The binder covered a strongly acidic surface on its target, an RlpA-like double-psi beta-barrel domain-containing protein from Pseudonocardia, where strands, short helices and loops presented aspartates and glutamates among tyrosines and alanines. All structures and binding effects here were computed rather than measured.

Target sequence: MWLAAAVCSLFTLAACGAETLPLTAVETTISVTAAPSTSPSTTSVPATAPTTSATTSAPPVTRPRTTSAPVAPVGPAGRSFSTEITFYSAYDNDPPGSRAIAHPNARHSQAGGTGTYADPLTLASDTREIALGTLVYVPLVKKYFVMEDDCAECISDWGGGKVPHLDLFMPNGNDSSVTACQEQLTPAGRVAVELNPPAGRAVSSSPLYSGGRCFAG

Starting minibinder, 93 residues: DRFRFRRSLRDFDGRDDFRLFARYYERNGDRFSYSDRRYIRRFLRFLEYLDRRGNFSDNPDLQRRLEKYYNFFFNNFGRNFDDDDFRRRFFRR

Predicted structure:
């Protein structure tokens, strides 16, 4: 295909971002009549979770917060799997900031997670490649992910030549600086990840992105 | 009408390309699935990032990523480019 040669560099988009290239969305009036909704939702559950035990009995221990201390893995090791990875954020969505995902019943109702075994981050891919709900540990960034979203590029890669590709959600991406971090974290080639990992792999306490700063794990 | 892709680094004006793709998206947004709209917005954000970054000619990973975005976009949406400006900009003849 003729593509590569035509696209080498020298891009000087003056992103006077103010230009706002108009995302005046292609608007067709779709709006519609709201059917009157008689939805009844009245129950407030008073959630009272008083945690009464703020005991300060232990002396403070200062630790660098680069990686959680590893705990013994619980259960057998998962399978090593070599794959391309990329990263995405809510900033990439339409509208920007949306955390909607394609499979909101697999684990989370929206993109999210903390990256721990108990609350893995969202992963997007092709359901023909990675089944919904599959847990993945990514050593490059020391976080757990769970398959619950679709990735159009991943689907094309798998359908076109069985090229494995996982797209990893980055929380906190609310501005254009997240795009630099997404590209900075993306490796040039495939990396090893662990499918169906046990609990207890080391988990970085650093976010992937926060406040314009990129953290590699 | 058969066209050959003809973009080269010296002919590529990223600002004009960004505007062209953004306008195509505006005109055709109702024809895209949610997944496709997410991809197209991600592409537009990447073009914005490249513009703010400036020179990326020494970064082959960014060049490969841009190439992948163009390939996916044209392979999936290219037959819908009936606009002469798209054809003159990205294809010959």
């Amino acid at each position: 295909m003729w593509l590569a040669a035509a696209v080498c560099s020298l891009f000087t988009l003056a992103a006077c971002g103010a230009e706002t290239l108009p995302l005046t969305a292609v608007e067709t009036t779709i709006s519609v009549t709201a059917a009157p909704s008689t939805s009844p939702s009245t129950t407030s559950v008073p959630a009272t979770a008083p945690t009464t035990s703020a005991t300060t009995s232990a002396p403070p221990v200062t630790r660098p917060r680069t990686t959680s201390a590893p705990v013994a893995p619980v259960g057998p090791a998962g399978r090593s799997f070599s794959t391309e990875i990329t990263f995405y954020s809510a900033y990439d969505n339409d509208p920007p900031g949306s955390r909607a995902i394609a499979h909101p019943n697999a684990r989370h109702s929206q993109a999210g997670g903390t990256g721990t075994y108990a609350d893995p981050l969202t992963l997007a891919s092709d359901t023909r490649e990675i089944a919904l709900g599959t847990l993945v540990y990514v050593p490059l960034v020391k976080k757990y992910f769970v398959m619950e979203d679709d990735c159009a590029e991943c689907i094309s890669d798998w359908g076109g030549g069985k090229v494995p590709h996982l797209d990893l959600f980055m929380p906190n991406g609310n501005d254009s600086s997240v795009t630099a971090c997404q590209e900075q974290l993306t490796p040039a080639g495939r990396v090893a990840v662990e499918l169906n990992p046990p609990a207890g792999r080391a988990v970085s306490s650093s976010p992937l992105y926060s406040g314009g700063r990129c953290f590699a794990g | 009408d058969r066209f050959r892709f003809r973009r080269s680094l010296r002919d590529f004006d990223g600002r004009d390309d960004f505007r062209l793709f953004a306008r195509y998206y505006e005109r055709n947004g109702d024809r895209f699935s949610y997944s496709d709209r997410r991809y197209i917005r991600r592409f537009l954000r990447f073009l914005e990032y490249l513009d703010r970054r400036g020179n990326f000619s020494d970064n082959p990973d960014l060049q490969r990523r841009l190439e992948k975005y163009y390939n996916f976009f044209f392979n999936n949406f290219g037959r819908n480019f009936d606009d002469d400006d798209f054809r003159r900009r990205f294809f010959r003849r």

The binder made most of its contacts through helices 2 and 3. Every mutation below was in the binder, and each variant was built on the best design so far, called the working design.

## Variant 1: position 46

Put simply, phenylalanine 46 to alanine was predicted to make the binder stick less tightly. Phe46 in helix 2 had rested against target Glu183, whereas alanine found no lasting partner. The binder shifted and lost contacts at Tyr34 and Phe72, suggesting that the ring helped seat it.

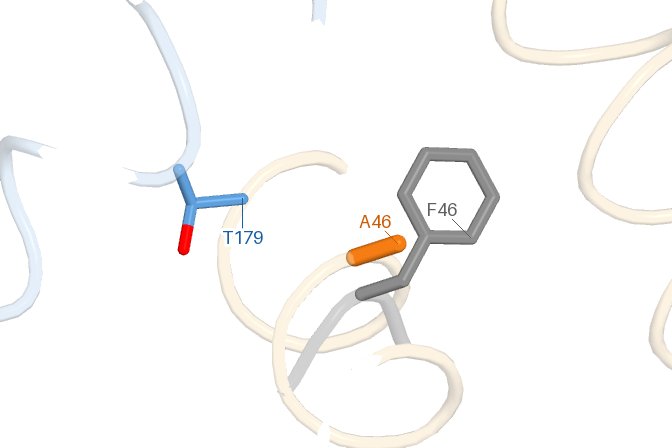
Phenylalanine 46 (gray) to alanine (orange), with target Thr179 in blue. The close-ups each come from a single predicted structure, whose polar contacts are dashed; the text counts only contacts that most of the models share.

## Variant 2: position 63

The expected effect of glutamine 63 to leucine on affinity: none. Neither side chain engaged the target steadily from this helix 3 position, which probably explained the tolerance. Gln63 stayed.

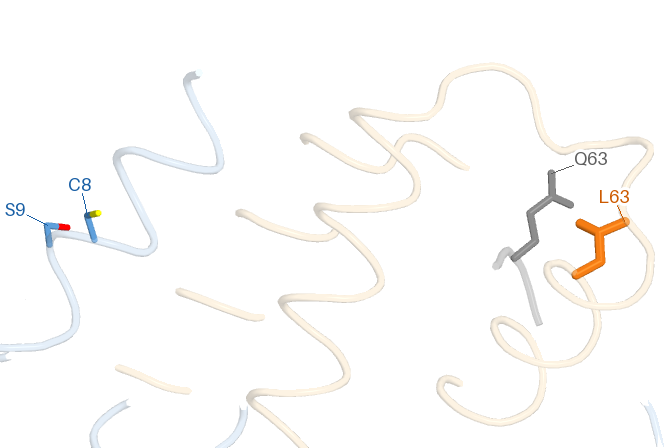
Glutamine 63 to leucine, with target Cys8 and Ser9.

## Variant 3: position 61

Aspartate 61 to glutamate was predicted to preserve the working design's affinity. Aspartate had only grazed target Ala188, and glutamate, one methylene longer, settled against it. That contact brought no evident benefit, so Asp61 remained.

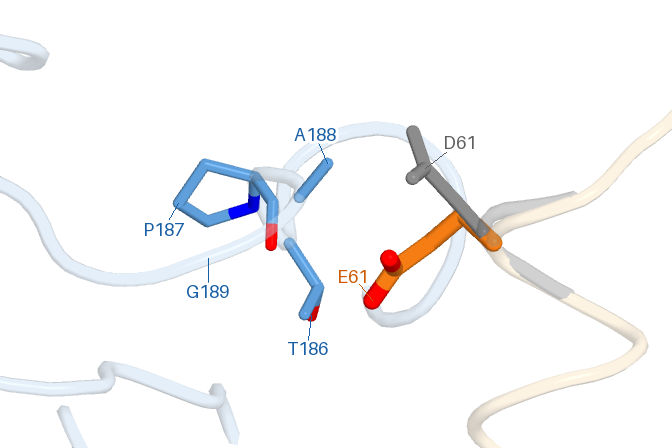
Aspartate 61 to glutamate, with target Pro187 and Ala188.

## Variant 4: position 47

Leucine 47 to proline made the modelled binder stick far less tightly. Leu47 had no stable target contact, yet the variant could not be placed reliably. Proline lacks the backbone NH needed for helical hydrogen bonding, so it probably disrupted helix 2.

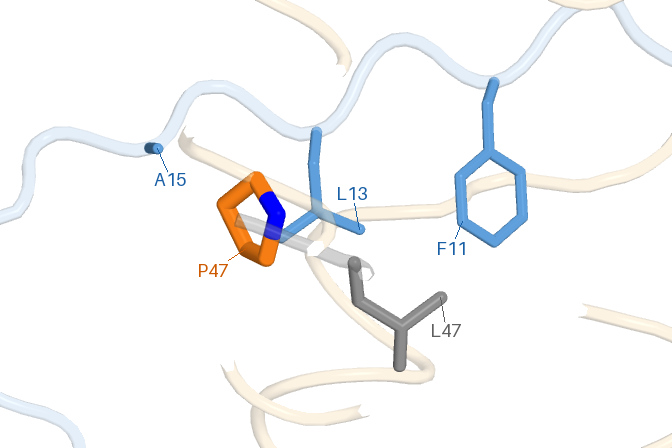
Leucine 47 to proline, with target Phe11, Leu13 and Ala15.

## Variant 5: position 68

The computed effect of lysine 68 to arginine on affinity was beneficial. From helix 3, lysine had formed salt bridges with target Glu84, Glu153 and Asp157. Arginine kept those to Glu84 and Asp157, and a shift let binder Arg41 hydrogen-bond to the backbone of target Tyr91. The broad guanidinium group may have fitted the acidic cluster better. This became the working design.

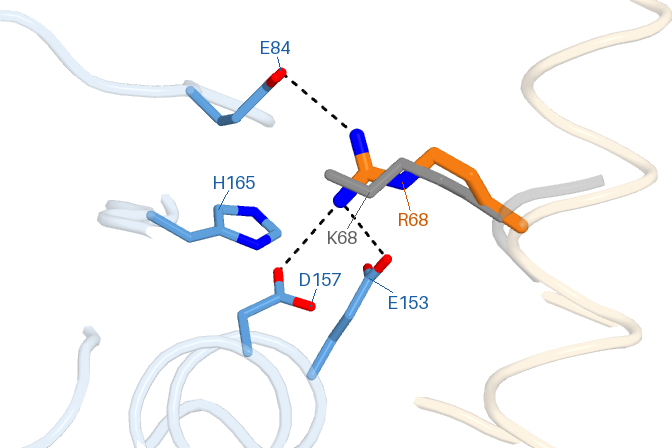
Lysine 68 to arginine, with target Glu84, Glu153, Asp157 and His165.

## Variant 6: position 38

Against the new working design, arginine 38 to asparagine was predicted to reduce affinity sharply. Arg38 had reached from helix 2 to form a salt bridge with target Asp149, hydrogen-bond to target Asn93 and the Asp150 backbone, and lie against target Tyr88 and Asp92. Short, neutral asparagine presumably could not span that network, and no dependable binding arrangement emerged.

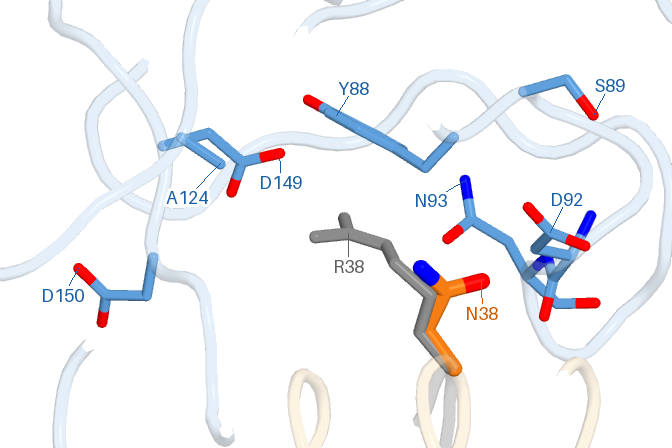
Arginine 38 to asparagine, with target Tyr88, Asn93, Asp149 and Asp150.

## Variant 7: positions 18 and 48

In short, phenylalanine 18 to tryptophan plus glutamate 48 to leucine loosened predicted binding. Neither original residue had a steady target contact. Trp18 only brushed target Leu23 and Leu48 found no partner, while binder Tyr34 lost a hydrogen bond to target Ser98. The contacts did not reveal which mutation was responsible.

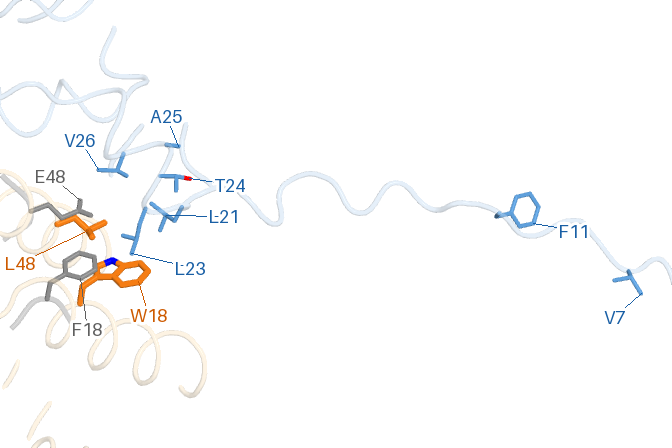
Phenylalanine 18 to tryptophan and glutamate 48 to leucine, with target residues including Phe11 and Leu23.

## Variant 8: positions 34 and 45

Together, tyrosine 34 to histidine and arginine 45 to asparagine had a beneficial effect on predicted affinity. His34 kept the packing and backbone hydrogen bond at target Ala100 but gave up tyrosine's bonds to target Asn93 and Ser98. Arg45 had simply leaned on target Tyr91; Asn45 did too, while adding hydrogen bonds to that residue's backbone and to target Asp92.

Elsewhere, binder Arg65 gained packing against target Glu183, and binder Arg41 lost two hydrogen bonds to the target backbone. The compact amide at 45 was a plausible source of the gain, but neither mutation was tried alone. Both were carried forward.

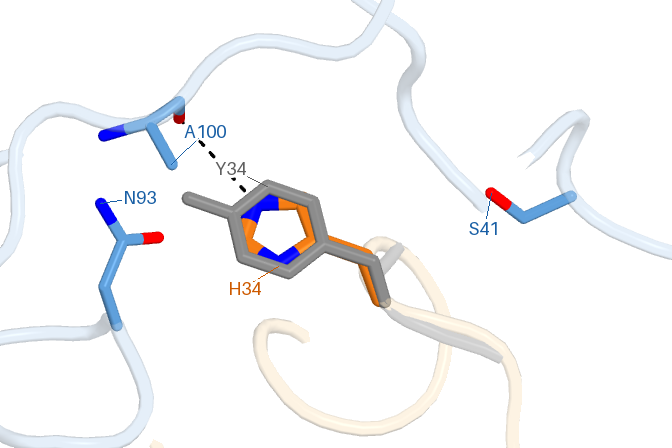
Tyrosine 34 to histidine, with target Ser41, Asn93 and Ala100.

## Variant 9: position 69

Compared with the updated working design, tyrosine 69 to leucine was predicted to reduce affinity. Tyrosine had skimmed target Glu183, while leucine skimmed target Glu153 with the binder docked differently. Such marginal contacts explained little, though the ring may have helped position helix 3.

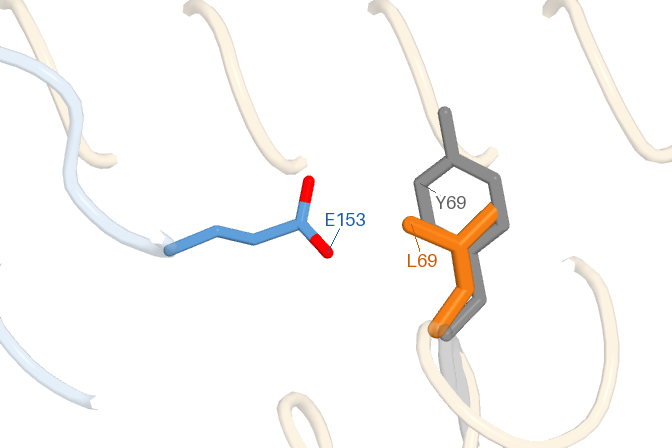
Tyrosine 69 to leucine, with target Glu153.

## Variant 10: position 38

Put simply, arginine 38 to glutamate made the binder stick much less tightly in the model. Arginine's network gave way to no convincing placement at all. Glutamate would have faced like charges on target Asp92 and Asp149, but since neutral asparagine also fared badly, losing arginine's reach and charge may have been enough.

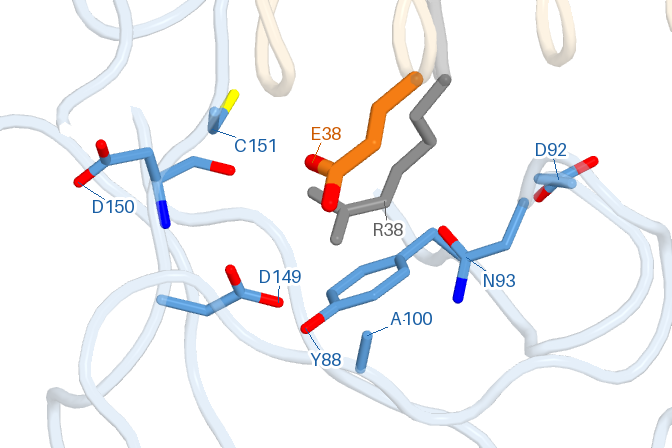
Arginine 38 to glutamate, with target Asp92, Asn93, Asp149 and Asp150.

## Variant 11: position 25

No effect on affinity was expected from tyrosine 25 to histidine. The hydrogen bond from helix 1 to target Asp94 dwindled to a glancing contact, and binder Arg41 lost contacts with target Asn93 and Asp94. These loop interactions appeared dispensable, though Tyr25 was retained.

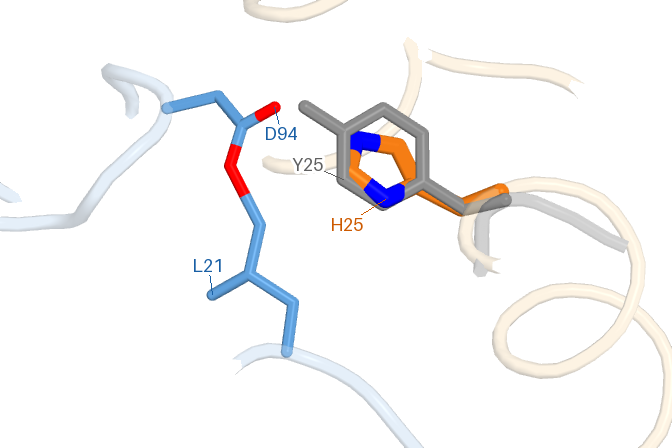
Tyrosine 25 to histidine, with target Leu21 and Asp94.

## Variant 12: position 49

Tyrosine 49 to glycine was predicted to leave affinity far below the working design's. The ring had covered Thr179, Ala180 and Glu183 on a target helix; glycine held none of them, and the binder docked differently. Lost packing and a more flexible helix 2 could both have contributed.

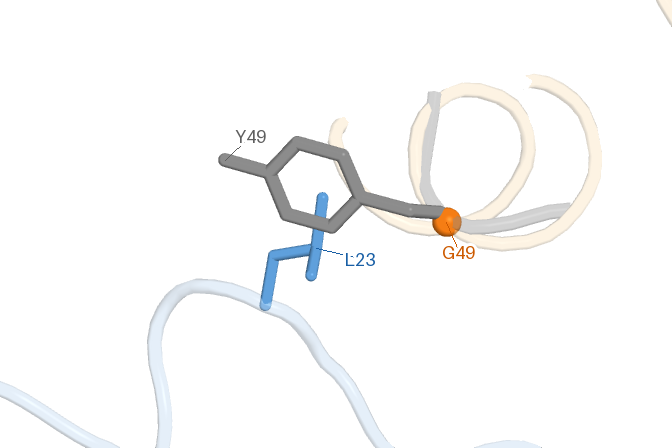
Tyrosine 49 to glycine, with target Leu23.

## Variant 13: positions 72 and 75

Phenylalanine 72 to alanine with asparagine 75 to aspartate weakened the binder's predicted grip. Phe72 had lain across target Ala152, Glu153 and Ser156, of which alanine kept only Glu153. Position 75, previously unengaged, gained a hydrogen bond to target Ser156, and other contacts rearranged. Lost aromatic packing may have outweighed that bond, although the mutations were not separated.

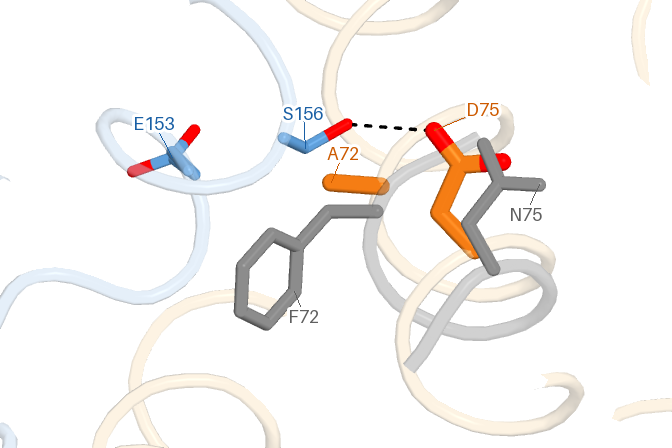
Phenylalanine 72 to alanine and asparagine 75 to aspartate, with target Glu153 and Ser156.

## Variant 14: positions 35 and 87

The modelled effect of serine 35 to isoleucine plus arginine 87 to phenylalanine on affinity was severely detrimental. Ser35 had nestled against target Asp150 and Ala152, contacts that isoleucine lost as the binder took a different position. Residue 87, in helix 4, had no steady target partner before or after. Crowding by branched isoleucine was plausible, but an effect of Phe87 on the fold could not be excluded.

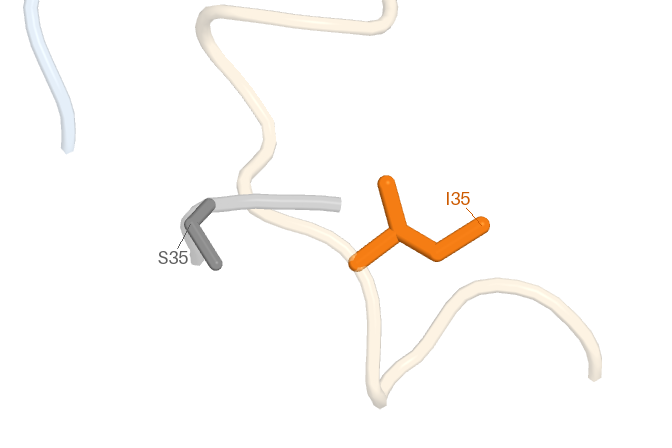
Serine 35 to isoleucine, with no target residue near enough to draw.

## Variant 15: position 77

Phenylalanine 77 to leucine was predicted to maintain affinity. Both hydrophobic residues lacked persistent target contacts, so this helix 3 position seemed to contribute little directly. Phe77 stayed.

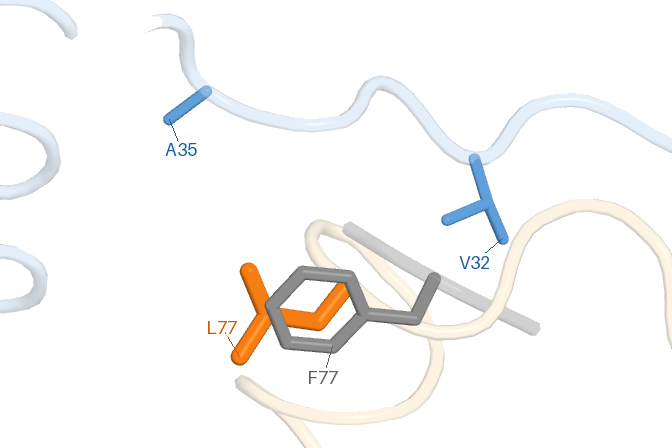
Phenylalanine 77 to leucine, with target Val32 and Ala35.

## Variant 16: position 34

Histidine 34 to serine left the modelled binder sticking about as before. Serine lost both the packing and the backbone hydrogen bond at target Ala100, suggesting that these contacts added little. The working design kept His34.

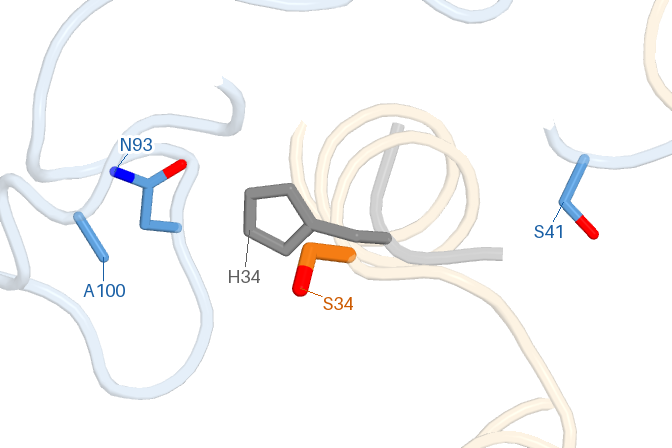
Histidine 34 to serine, with target Ser41, Asn93 and Ala100.

## Variant 17: positions 65 and 68

The expected effect of arginine 65 to glutamate plus arginine 68 to glutamate on affinity: strongly detrimental. Arg65 had formed a salt bridge with target Glu183, and in the working design Arg68 paired with target Glu84, Glu153 and Asp157. Reversing both charges left no credible complex, probably through repulsion, though each mutation's share was unknown.

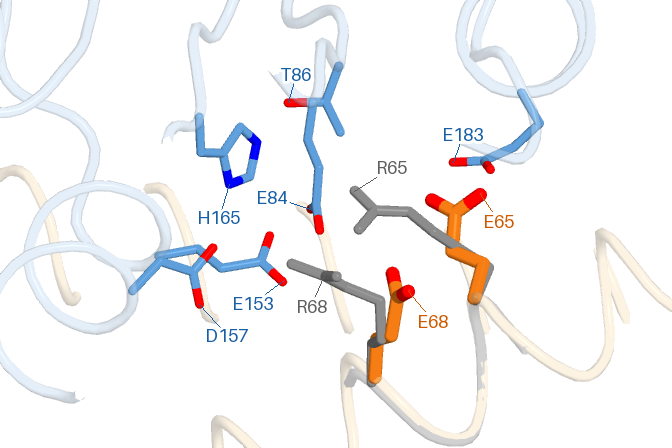
Arginines 65 and 68 to glutamate, with target Glu84, Glu153, Asp157 and Glu183.

## Variant 18: positions 42 and 68

Arginine 42 to glutamine with arginine 68 to leucine was predicted to reduce affinity greatly. Arg42 had formed a salt bridge with target Asp167, hydrogen-bonded to the target Phe87 backbone and pressed against target Asp92. Neither replacement could form salt bridges, and the binder's placement became uncertain. Removing the two arginines appeared costly even without introducing acids, but neither was singled out.

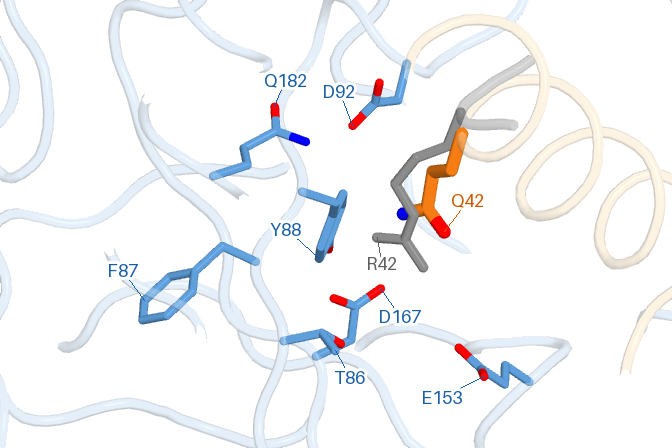
Arginine 42 to glutamine, with target Phe87, Asp92 and Asp167.

## What the predictions favored

The best design was variant 8, carrying lysine 68 to arginine, tyrosine 34 to histidine and arginine 45 to asparagine. Its predicted binding was far better than the starting design's.

Final sequence: DRFRFRRSLRDFDGRDDFRLFARYYERNGDRFSHSDRRYIRRFLNFLEYLDRRGNFSDNPDLQRRLERYYNFFFNNFGRNFDDDDFRRRFFRR

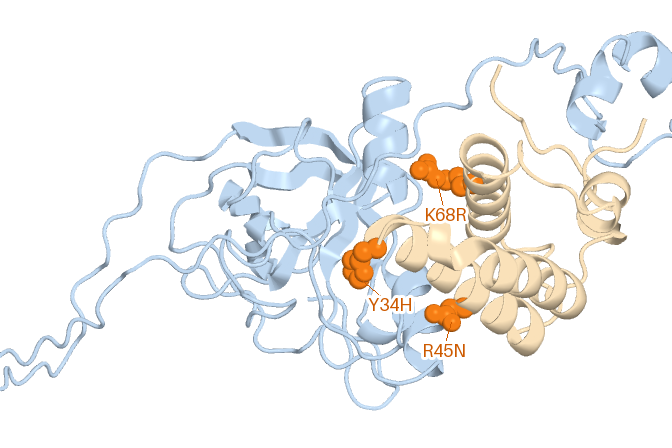
The final complex, with the target pale blue, the binder pale orange and the mutated side chains as orange spheres.

The predictions favored long, positive side chains facing the target's acids. The clearest case was binder Arg38 at target Asp149, and arginine outdid lysine at 68. Support for binder Arg42 and Arg65 came from their contacts and from paired mutations. Aromatic packing was preferred at binder positions 46 and 49, against the target helix bearing Glu183, and probably at 72, while tyrosine beat leucine at 69. Paired mutations also hinted at a small residue at 35 and a compact hydrogen-bonding one at 45.

Binder positions 25, 34, 61, 63 and 77 tolerated the substitutions tried. The predictions argued against proline or glycine within helix 2, trimming the rings that covered the target's helices, and placing neutral or acidic residues where arginines formed salt bridges.